# Fitting a nanobody to an AtuA-like ferredoxin-fold domain

This site on the AtuA-like ferredoxin-fold domain-containing protein poses a problem of mixed chemistry. Leucine and phenylalanine side chains lie close to an arginine, a glutamate and exposed backbone groups. A binder has to cover the greasy surface while offering new partners to any polar groups it takes away from water.

The target sequence is: MRKVLLREIAHSRSGDKGDTSNVGVVPYDEKNYELIKEQVTVGRVRELFGELVQGEITRFEFDGLKAINFVMKNALSGGVSRSLNLDTHGKSWSNLILRLEIEIP

The starting nanobody is: QVQLQESGGGLVQPGGSLRLSCAASGFTDPLYQLSWVRQAPGEGREWVSYISWNGTTRYYADSVKGRFTIARDNVKNTLYLLMDSLKSDDTAVYYCARIDIVLLMGNVDDAPDVWGQGTQVTVSS

Folding the sequences together gives this model.
């Protein structure tokens, strides 16, 4: 087993819907989809985002699309909360999640 | 601006074939998926088929499995639906639709953010 960053095997993008912040993940090679589902968990995402997300984190799995989406309530990415987080210097939910270490065979 | 334009519809006899095309502009992100959706007169919209960004995974509704083939050409930004063995039940307006996976919250049907104008397919003897 060797460690890689998620960015080496997946694409990610952030978005917003209502009072939620969302981050989607899709593998470059669909053979890695199950491995990503096993390792990119709500627990790891919660640990990674820490205080930036005050509310619930839910993962949706779209197996037919080979993609997952994390929906995060009360994230500090909008309005006044967004201005308090402006100094992440090019970091976004997607840039942060892409730094997760993944073990591959 | 993202735009989707379908073509290739028409009138065809049962058992016939058609090829639909959808020209997409501005589409480059793997988390924007293209799909075919159809709507028969007086009915709701039905997902027909979609294809993964790199073309390796294809979904087909049970009603069209084995008869329809989806393909994409990422160089031309074009989505195709090859329809064989057409039946009267396939009569519908066929739309190319874009799904933003980042906005999905459990139900794919709520997701399309860009729709084409549609192309009519009529299967009649």
């Amino acid at each position: 087993m060797r460690k890689v960053l998620l960015r080496e095997i997946a694409h990610s993008r952030s978005g917003d819907k209502g009072d939620t912040s969302n981050v989607g993940v899709v593998p470059y090679d669909e053979k890695n989809y199950e491995l990503i589902k096993e390792q990119v968990t709500v627990g790891r995402v919660r640990e990674l985002f820490g205080e930036l997300v005050q509310g619930e984190i839910t993962r949706f799995e779209f197996d037919g699309l080979k993609a997952i989406n994390f929906v995060m309530k009360n994230a500090l990415s909008g309005g006044v909360s967004r201005s308090l987080n402006l100094d992440t210097h090019g970091k976004s939910w997607s840039n942060l999640i892409l730094r997760l270490e993944i073990e591959i065979p | 601006q993202v735009q989707l334009q379908e073509s290739g519809g028409g009138l065809v006899q049962p058992g016939g074939s058609l090829r639909l095309s959808c020209a997409a502009s501005g589409f480059t992100d793997p988390l924007y998926q293209l799909s075919w959706v159809r709507q028969a007169p007086g009915e709701g919209r039905e997902w027909v088929s979609y294809i993964s960004w790199n073309g390796t995974t294809r979904y087909y509704a049970d009603s069209v499995k084995g008869r329809f083939t989806i393909a994409r050409d990422n160089v031309k930004n074009t989505l195709y639906l090859l329809m064989d063995s057409l039946k009267s039940d396939d009569t519908a307006v066929y739309y190319c639709a874009r799904i933003d996976i980042v906005l999905l919250m459990g139900n794919v049907d709520d997701a399309p953010d860009v729709w084409g104008q549609g192309t009519q397919v009529t299967v009649s003897s």

All structures here are computed models, and the binding outcomes are predictions drawn from them rather than measurements. Residues are numbered sequentially along each chain, not by an antibody scheme. Each trial alters the current lead, meaning the best nanobody so far, whose binding loops are called CDR1, CDR2 and CDR3.

## The target's L65 and the polar borders of the site

Trial 1 changes T to S at position 56 and I to T at position 101. The binder's T56 hydrogen-bonds to target E30, while its I101 rests against target L65 and A67. Due to these changes, the predicted interaction is undermined. The variant has no reliable placement on the target, so its contacts are unknown. A smaller, polar residue at 101 may suit that nonpolar surface poorly, but either change could be responsible.

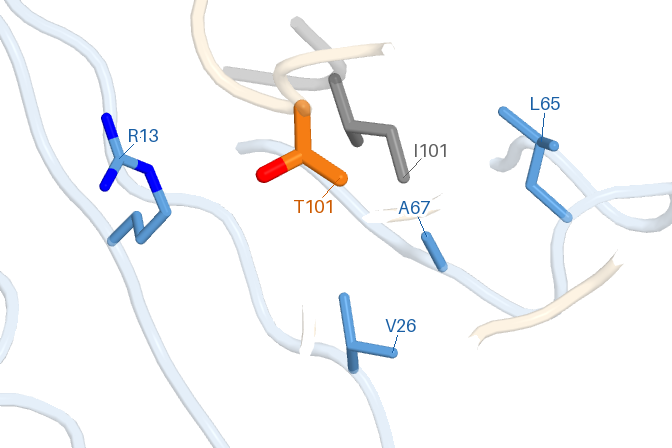
I to T at position 101, with the old side chain gray, the new one orange, and target R13, V26, L65 and A67 blue. Throughout, dashed lines are the polar contacts of just the one model drawn; the text follows the consensus of the predictions, so the two can differ.

Trial 2 changes Y to I at position 50, where the binder's tyrosine lies against target L65. Relative to the current lead, this variant probably binds worse, according to the prediction. No dependable binding geometry emerges. Isoleucine is amply hydrophobic, which suggests that the position needs something more particular to tyrosine, such as its reach, flat ring or hydroxyl.

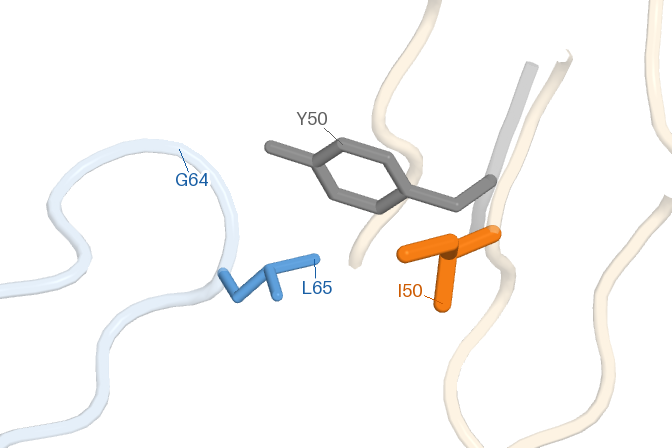
Y to I at position 50, beside target G64 and L65.

Trial 3 changes L to S at position 103, a CDR3 residue that leans on target K17. With this change applied, predicted binding is presumably maintained, and the starting design remains the lead. The serine only grazes target N69. Leucine's contact with a flexible lysine apparently contributes little.

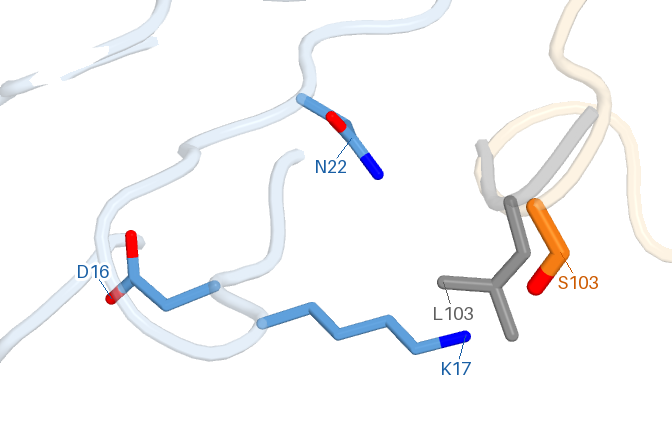
L to S at position 103, near target D16, K17 and N22.

## Around the target's H11 and R13

Trial 4 changes P to A at position 30 and Y to F at position 50. The proline contacts target H11, and the tyrosine contacts target L65. For this variant, we'd expect binding to be weaker than the current lead's. The modeled complex is too uncertain to show new contacts. Losing proline's rigidity or tyrosine's hydroxyl could matter, and this trial cannot separate them.

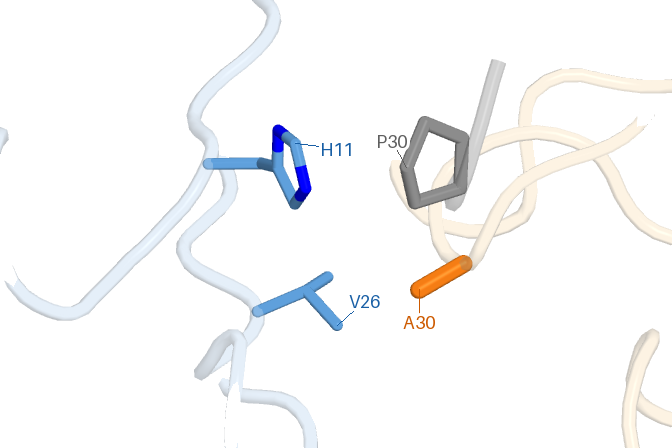
P to A at position 30, with target H11 and V26.

Trial 5 changes P to G at position 30, next to target H11, and T to L at position 57, where the threonine hydrogen-bonds to target E30. Due to this pair, the modeled interaction is undermined. The variant's position on the target is unresolved. Leucine's side chain cannot donate a hydrogen bond to glutamate, and glycine may loosen CDR1, so both are plausible causes.

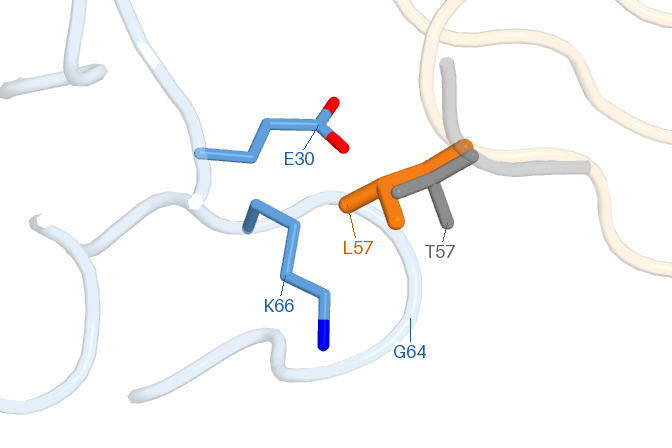
T to L at position 57 near target E30, G64 and K66, with the variant laid onto the earlier design's pose.

Trial 6 changes D to W at position 100 and L to S at position 103. The aspartate forms a salt bridge with target R13, and the leucine touches target K17. Relative to the current lead, the variant is predicted to bind worse. It yields no trustworthy complex. Because the serine alone is tolerated in trial 3, suspicion falls on tryptophan, which removes the negative charge and adds considerable bulk.

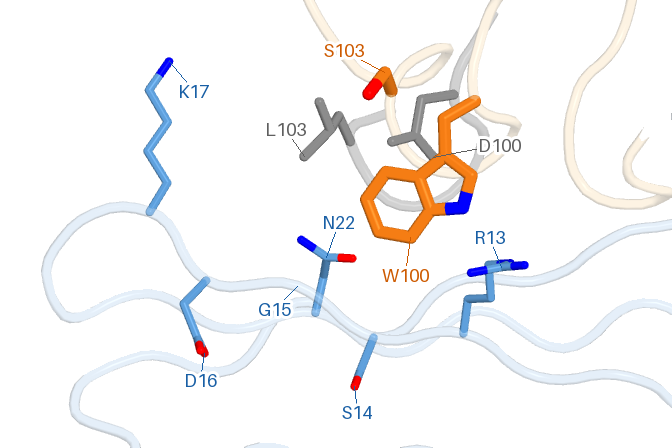
D to W at position 100 and L to S at position 103, with target R13 through K17 and N22.

Trial 7 changes P to G at position 30 and L to E at position 34. The proline meets target H11, whereas the leucine has no consistent target contact. With both applied, computed binding is reduced. No clear docking arrangement is found. Position 34 usually faces a nanobody's core, where a charge would be costly, though the glycine could also account for the result.

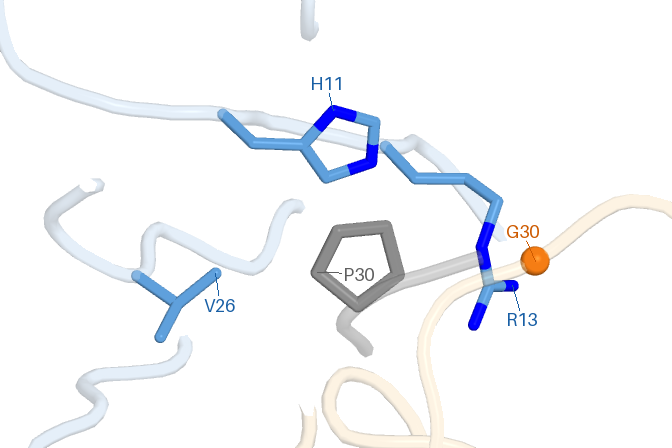
P to G at position 30 near target H11, R13 and V26, with the variant laid onto the earlier design's pose.

Trial 8 changes V to G at position 102. This valine nestles against target R13, S14 and N22, and makes backbone hydrogen bonds to target N22 and N69. For the glycine variant, we'd expect weaker binding than the current lead's. Its contacts cannot be assigned with confidence. Glycine can still form backbone hydrogen bonds, so the likely costs are lost side-chain packing and a floppier loop.

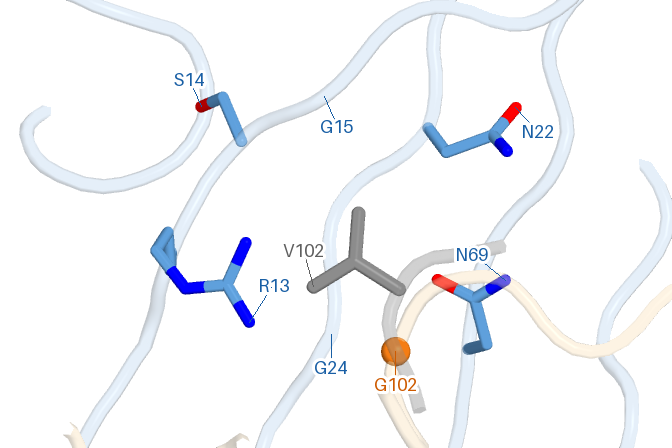
V to G at position 102 near target R13, S14, N22 and N69, with the variant laid onto the earlier design's pose.

Trial 9 changes only P to G at position 30, removing the ring that sits against target H11. Due to this change, the predicted interaction is undermined. Again the placement is uncertain. Proline probably both supplies a contact and holds CDR1 in shape. This change could therefore be enough to explain trials 5 and 7, although that does not clear their other changes.

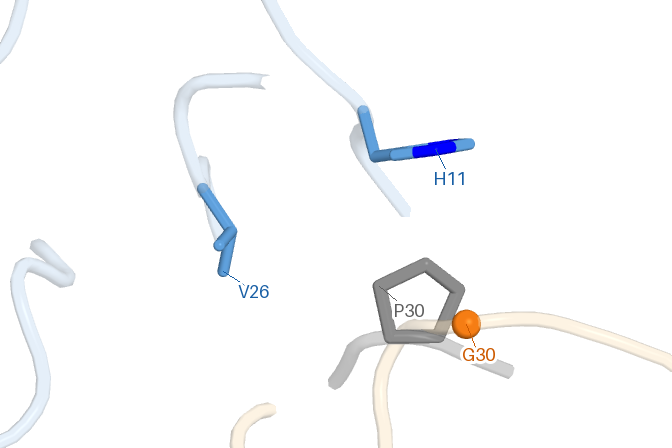
P to G at position 30, beside target H11 and V26.

## From the target's F62 to its E30

Trial 10 changes V to L at position 108, where the valine touches target F62. Relative to the current lead, the prediction is that leucine probably binds better, and it is carried forward. L108 still meets target F62, and its extra carbon may let it fit the ring more snugly. Elsewhere, binder I99 gains contact with target L65 and binder Q33 hydrogen-bonds to that residue's backbone, while binder T56 loses its bond to target E30.

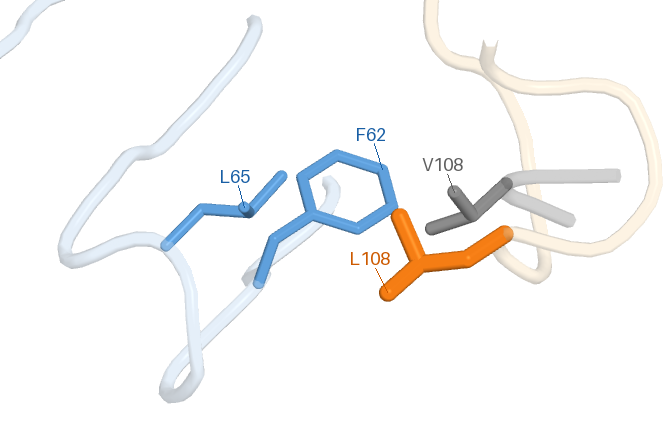
V to L at position 108, with target F62 and L65.

Trial 11 changes I to L at position 51 and N to S at position 54. The isoleucine has no lasting target contact, and the asparagine hydrogen-bonds to the backbone of target Y28. With these applied, predicted binding is greatly enhanced, and both join the lead.

S54 now sits against target E30 and hydrogen-bonds to it, while L51 only brushes target G64 and L65. Binder T56 regains its bond to target E30, and binder S52 settles against target L65 and K66. The hydrogen bonds from binder Q33 and Y50 to the target backbone disappear. Short hydroxyl side chains gathered around the glutamate plausibly explain the gain, but position 51 may also help by shifting the loop.

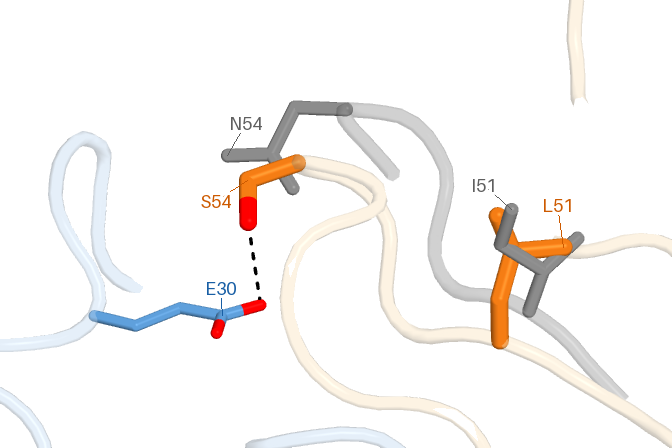
N to S at position 54 and I to L at position 51, with target E30 and the old binder laid onto the new pose.

Trial 12 changes Y to N at position 50 and S to H at position 54. The tyrosine covers target G64 and L65, and the serine bonds to target E30. For this variant, we'd expect binding to be far weaker than the current lead's. N50 retains only target L65, and H54 lies against target Y28 instead of E30. Binder S52 loses target K66, although binder Q33 recovers its bond to the target's L65 backbone. Reduced coverage and the missing bond to glutamate may both contribute.

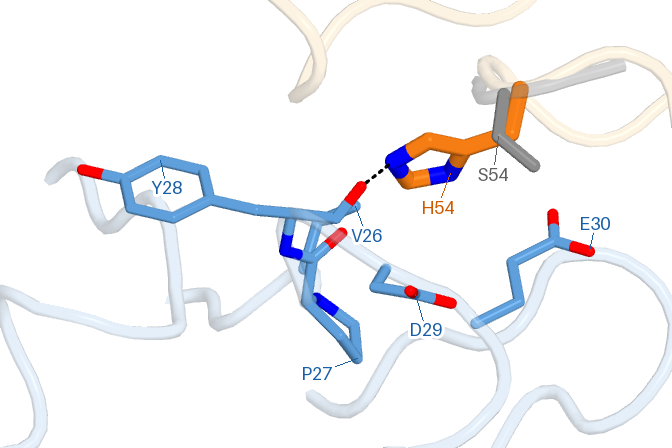
S to H at position 54, beside target V26 through E30.

Trial 13 changes L to N at position 51 and P to V at position 112. The leucine skims target G64 and L65, and the proline makes no regular contact. Due to these changes, the predicted interaction is reinforced, and both are kept. N51 touches the same residues just as lightly, and V112 gains no steady partner, so the contacts do not explain the improvement. An effect on loop shape is possible.

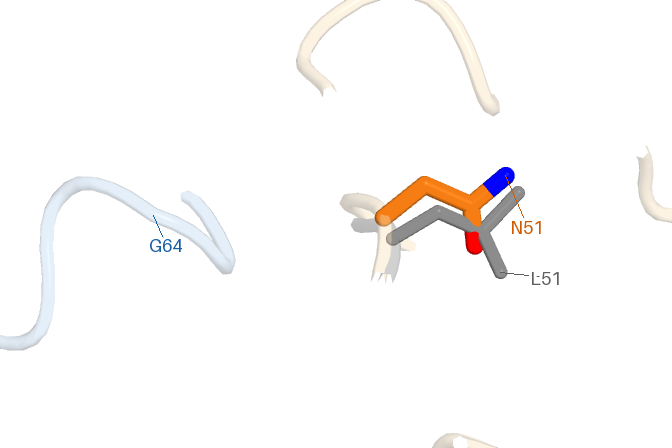
L to N at position 51, near target G64.

## The target's strands and flanking charges

Trial 14 changes P to G at position 30 and V to A at position 102. The proline contacts target H11, while the valine rests on target R13 and makes backbone hydrogen bonds to target N22 and N69. With both applied, modeled binding is sharply reduced.

G30 only grazes target R13, and A102 keeps target R13 and N22 but loses N69. Binder D29 loses its packing and salt bridge with target R13, and binder L31 loses target G24. New contacts from binder W53 to target V26 and L65 evidently do not compensate. The smaller residues may leave both loops less well seated.

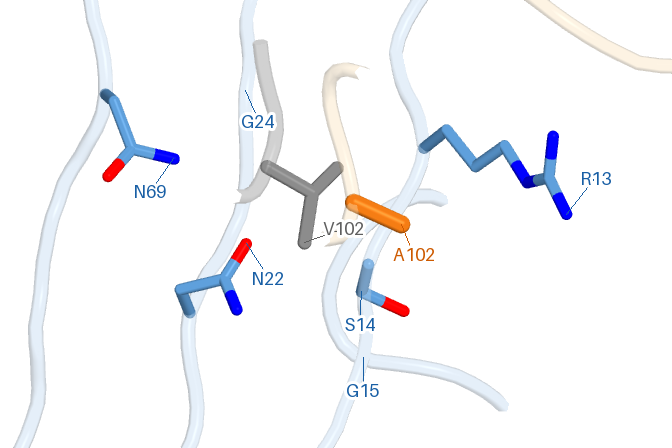
V to A at position 102, among target residues including R13, N22 and N69.

Trial 15 changes I to Q at position 101 and V to L at position 102. The isoleucine contacts target L65 and A67, the valine contacts target R13, and both make backbone hydrogen bonds to target N69. Relative to the current lead, this variant is predicted to bind far worse. Q101 loses its backbone bond and makes only faint contacts with target V26, L65, A67 and N69. L102 keeps the valine's contacts and adds target S14 and V23. This points toward polar glutamine as the problem, though crowding by leucine cannot be excluded.

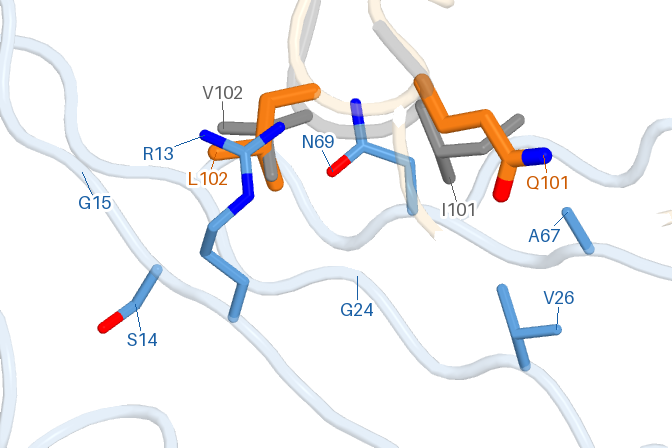
V to L at position 102 and I to Q at position 101, with target residues including R13, S14, V26, A67 and N69.

Trial 16 changes G to Y at position 106, where the glycine lies just within reach of target F60. For the tyrosine variant, we'd expect binding on par with the current lead's, so the change is not kept. Y106 rests against target F60, but binder M105 loses contact with target V71. The gain and loss may simply cancel.

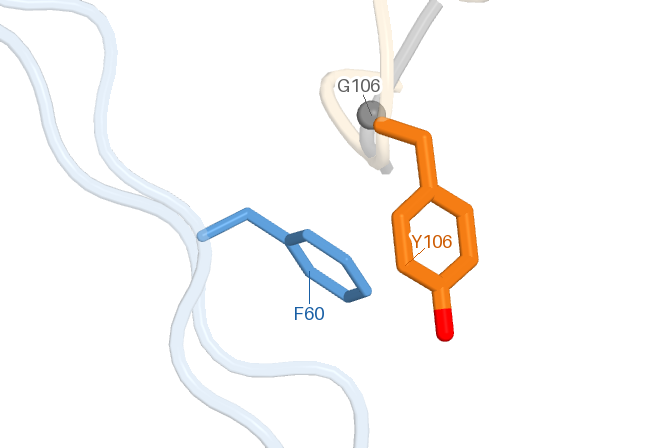
G to Y at position 106, beside target F60.

Trial 17 changes T to R at position 56 and L to D at position 108. The threonine hydrogen-bonds to target E30, and the leucine lies against target F62. Due to these changes, the predicted interaction is severely undermined. R56 forms a salt bridge with the target's D29, D108 forms one with target K17, and binder V102 gains contact with target G15. Exposed salt bridges compete with water, and these probably cannot repay the lost hydrogen bond and hydrophobic packing.

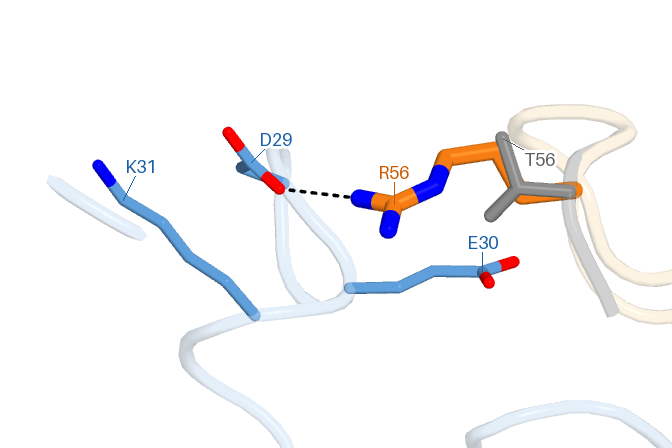
T to R at position 56, near target D29, E30 and K31.

## The interface as a whole

The best design overall comes from trial 13 and is predicted to bind far better than the start, in a confidently modeled complex. Its net changes are I to N at position 51, N to S at position 54, V to L at position 108 and P to V at position 112.

Its sequence is: QVQLQESGGGLVQPGGSLRLSCAASGFTDPLYQLSWVRQAPGEGREWVSYNSWSGTTRYYADSVKGRFTIARDNVKNTLYLLMDSLKSDDTAVYYCARIDIVLLMGNLDDAVDVWGQGTQVTVSS

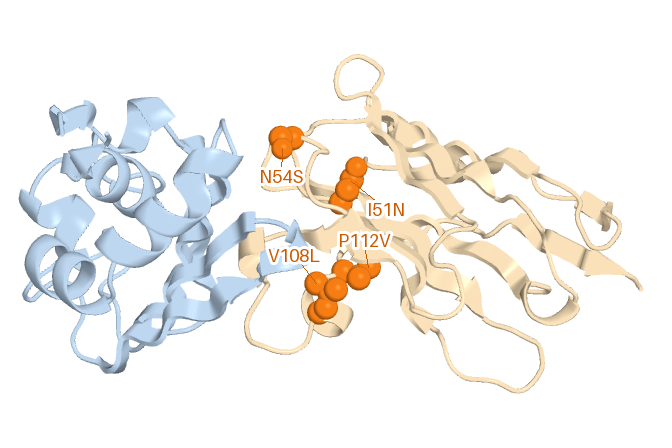
The whole final complex, with the target pale blue, the binder pale orange and the side chains that differ from the start as orange spheres.

The predictions favor well-fitted nonpolar cover for target F62, L65 and A67, supplied by binder Y50, I101, L104 and L108. Around target E30, they favor the small hydroxyl side chains of binder S52, S54, T56 and T57. Target R13 pairs with the binder's acidic D29 and D100, with binder P30 and L31 seated nearby against target H11. Binder V102 adds compact packing, while the CDR3 backbone hydrogen-bonds to target N22 and N69.

Binder positions 103 and 106 appear tolerant of the changes tried, and N51 with V112 is favored as a pair. The predictions argue against glycine at 30 or 102 and isoleucine at 50. Less directly, because the evidence comes from paired changes, they also discourage polar residues at 101, a charge at 108, bulky replacements for the partners of target E30 and R13, and trading established contacts for new salt bridges at the rim.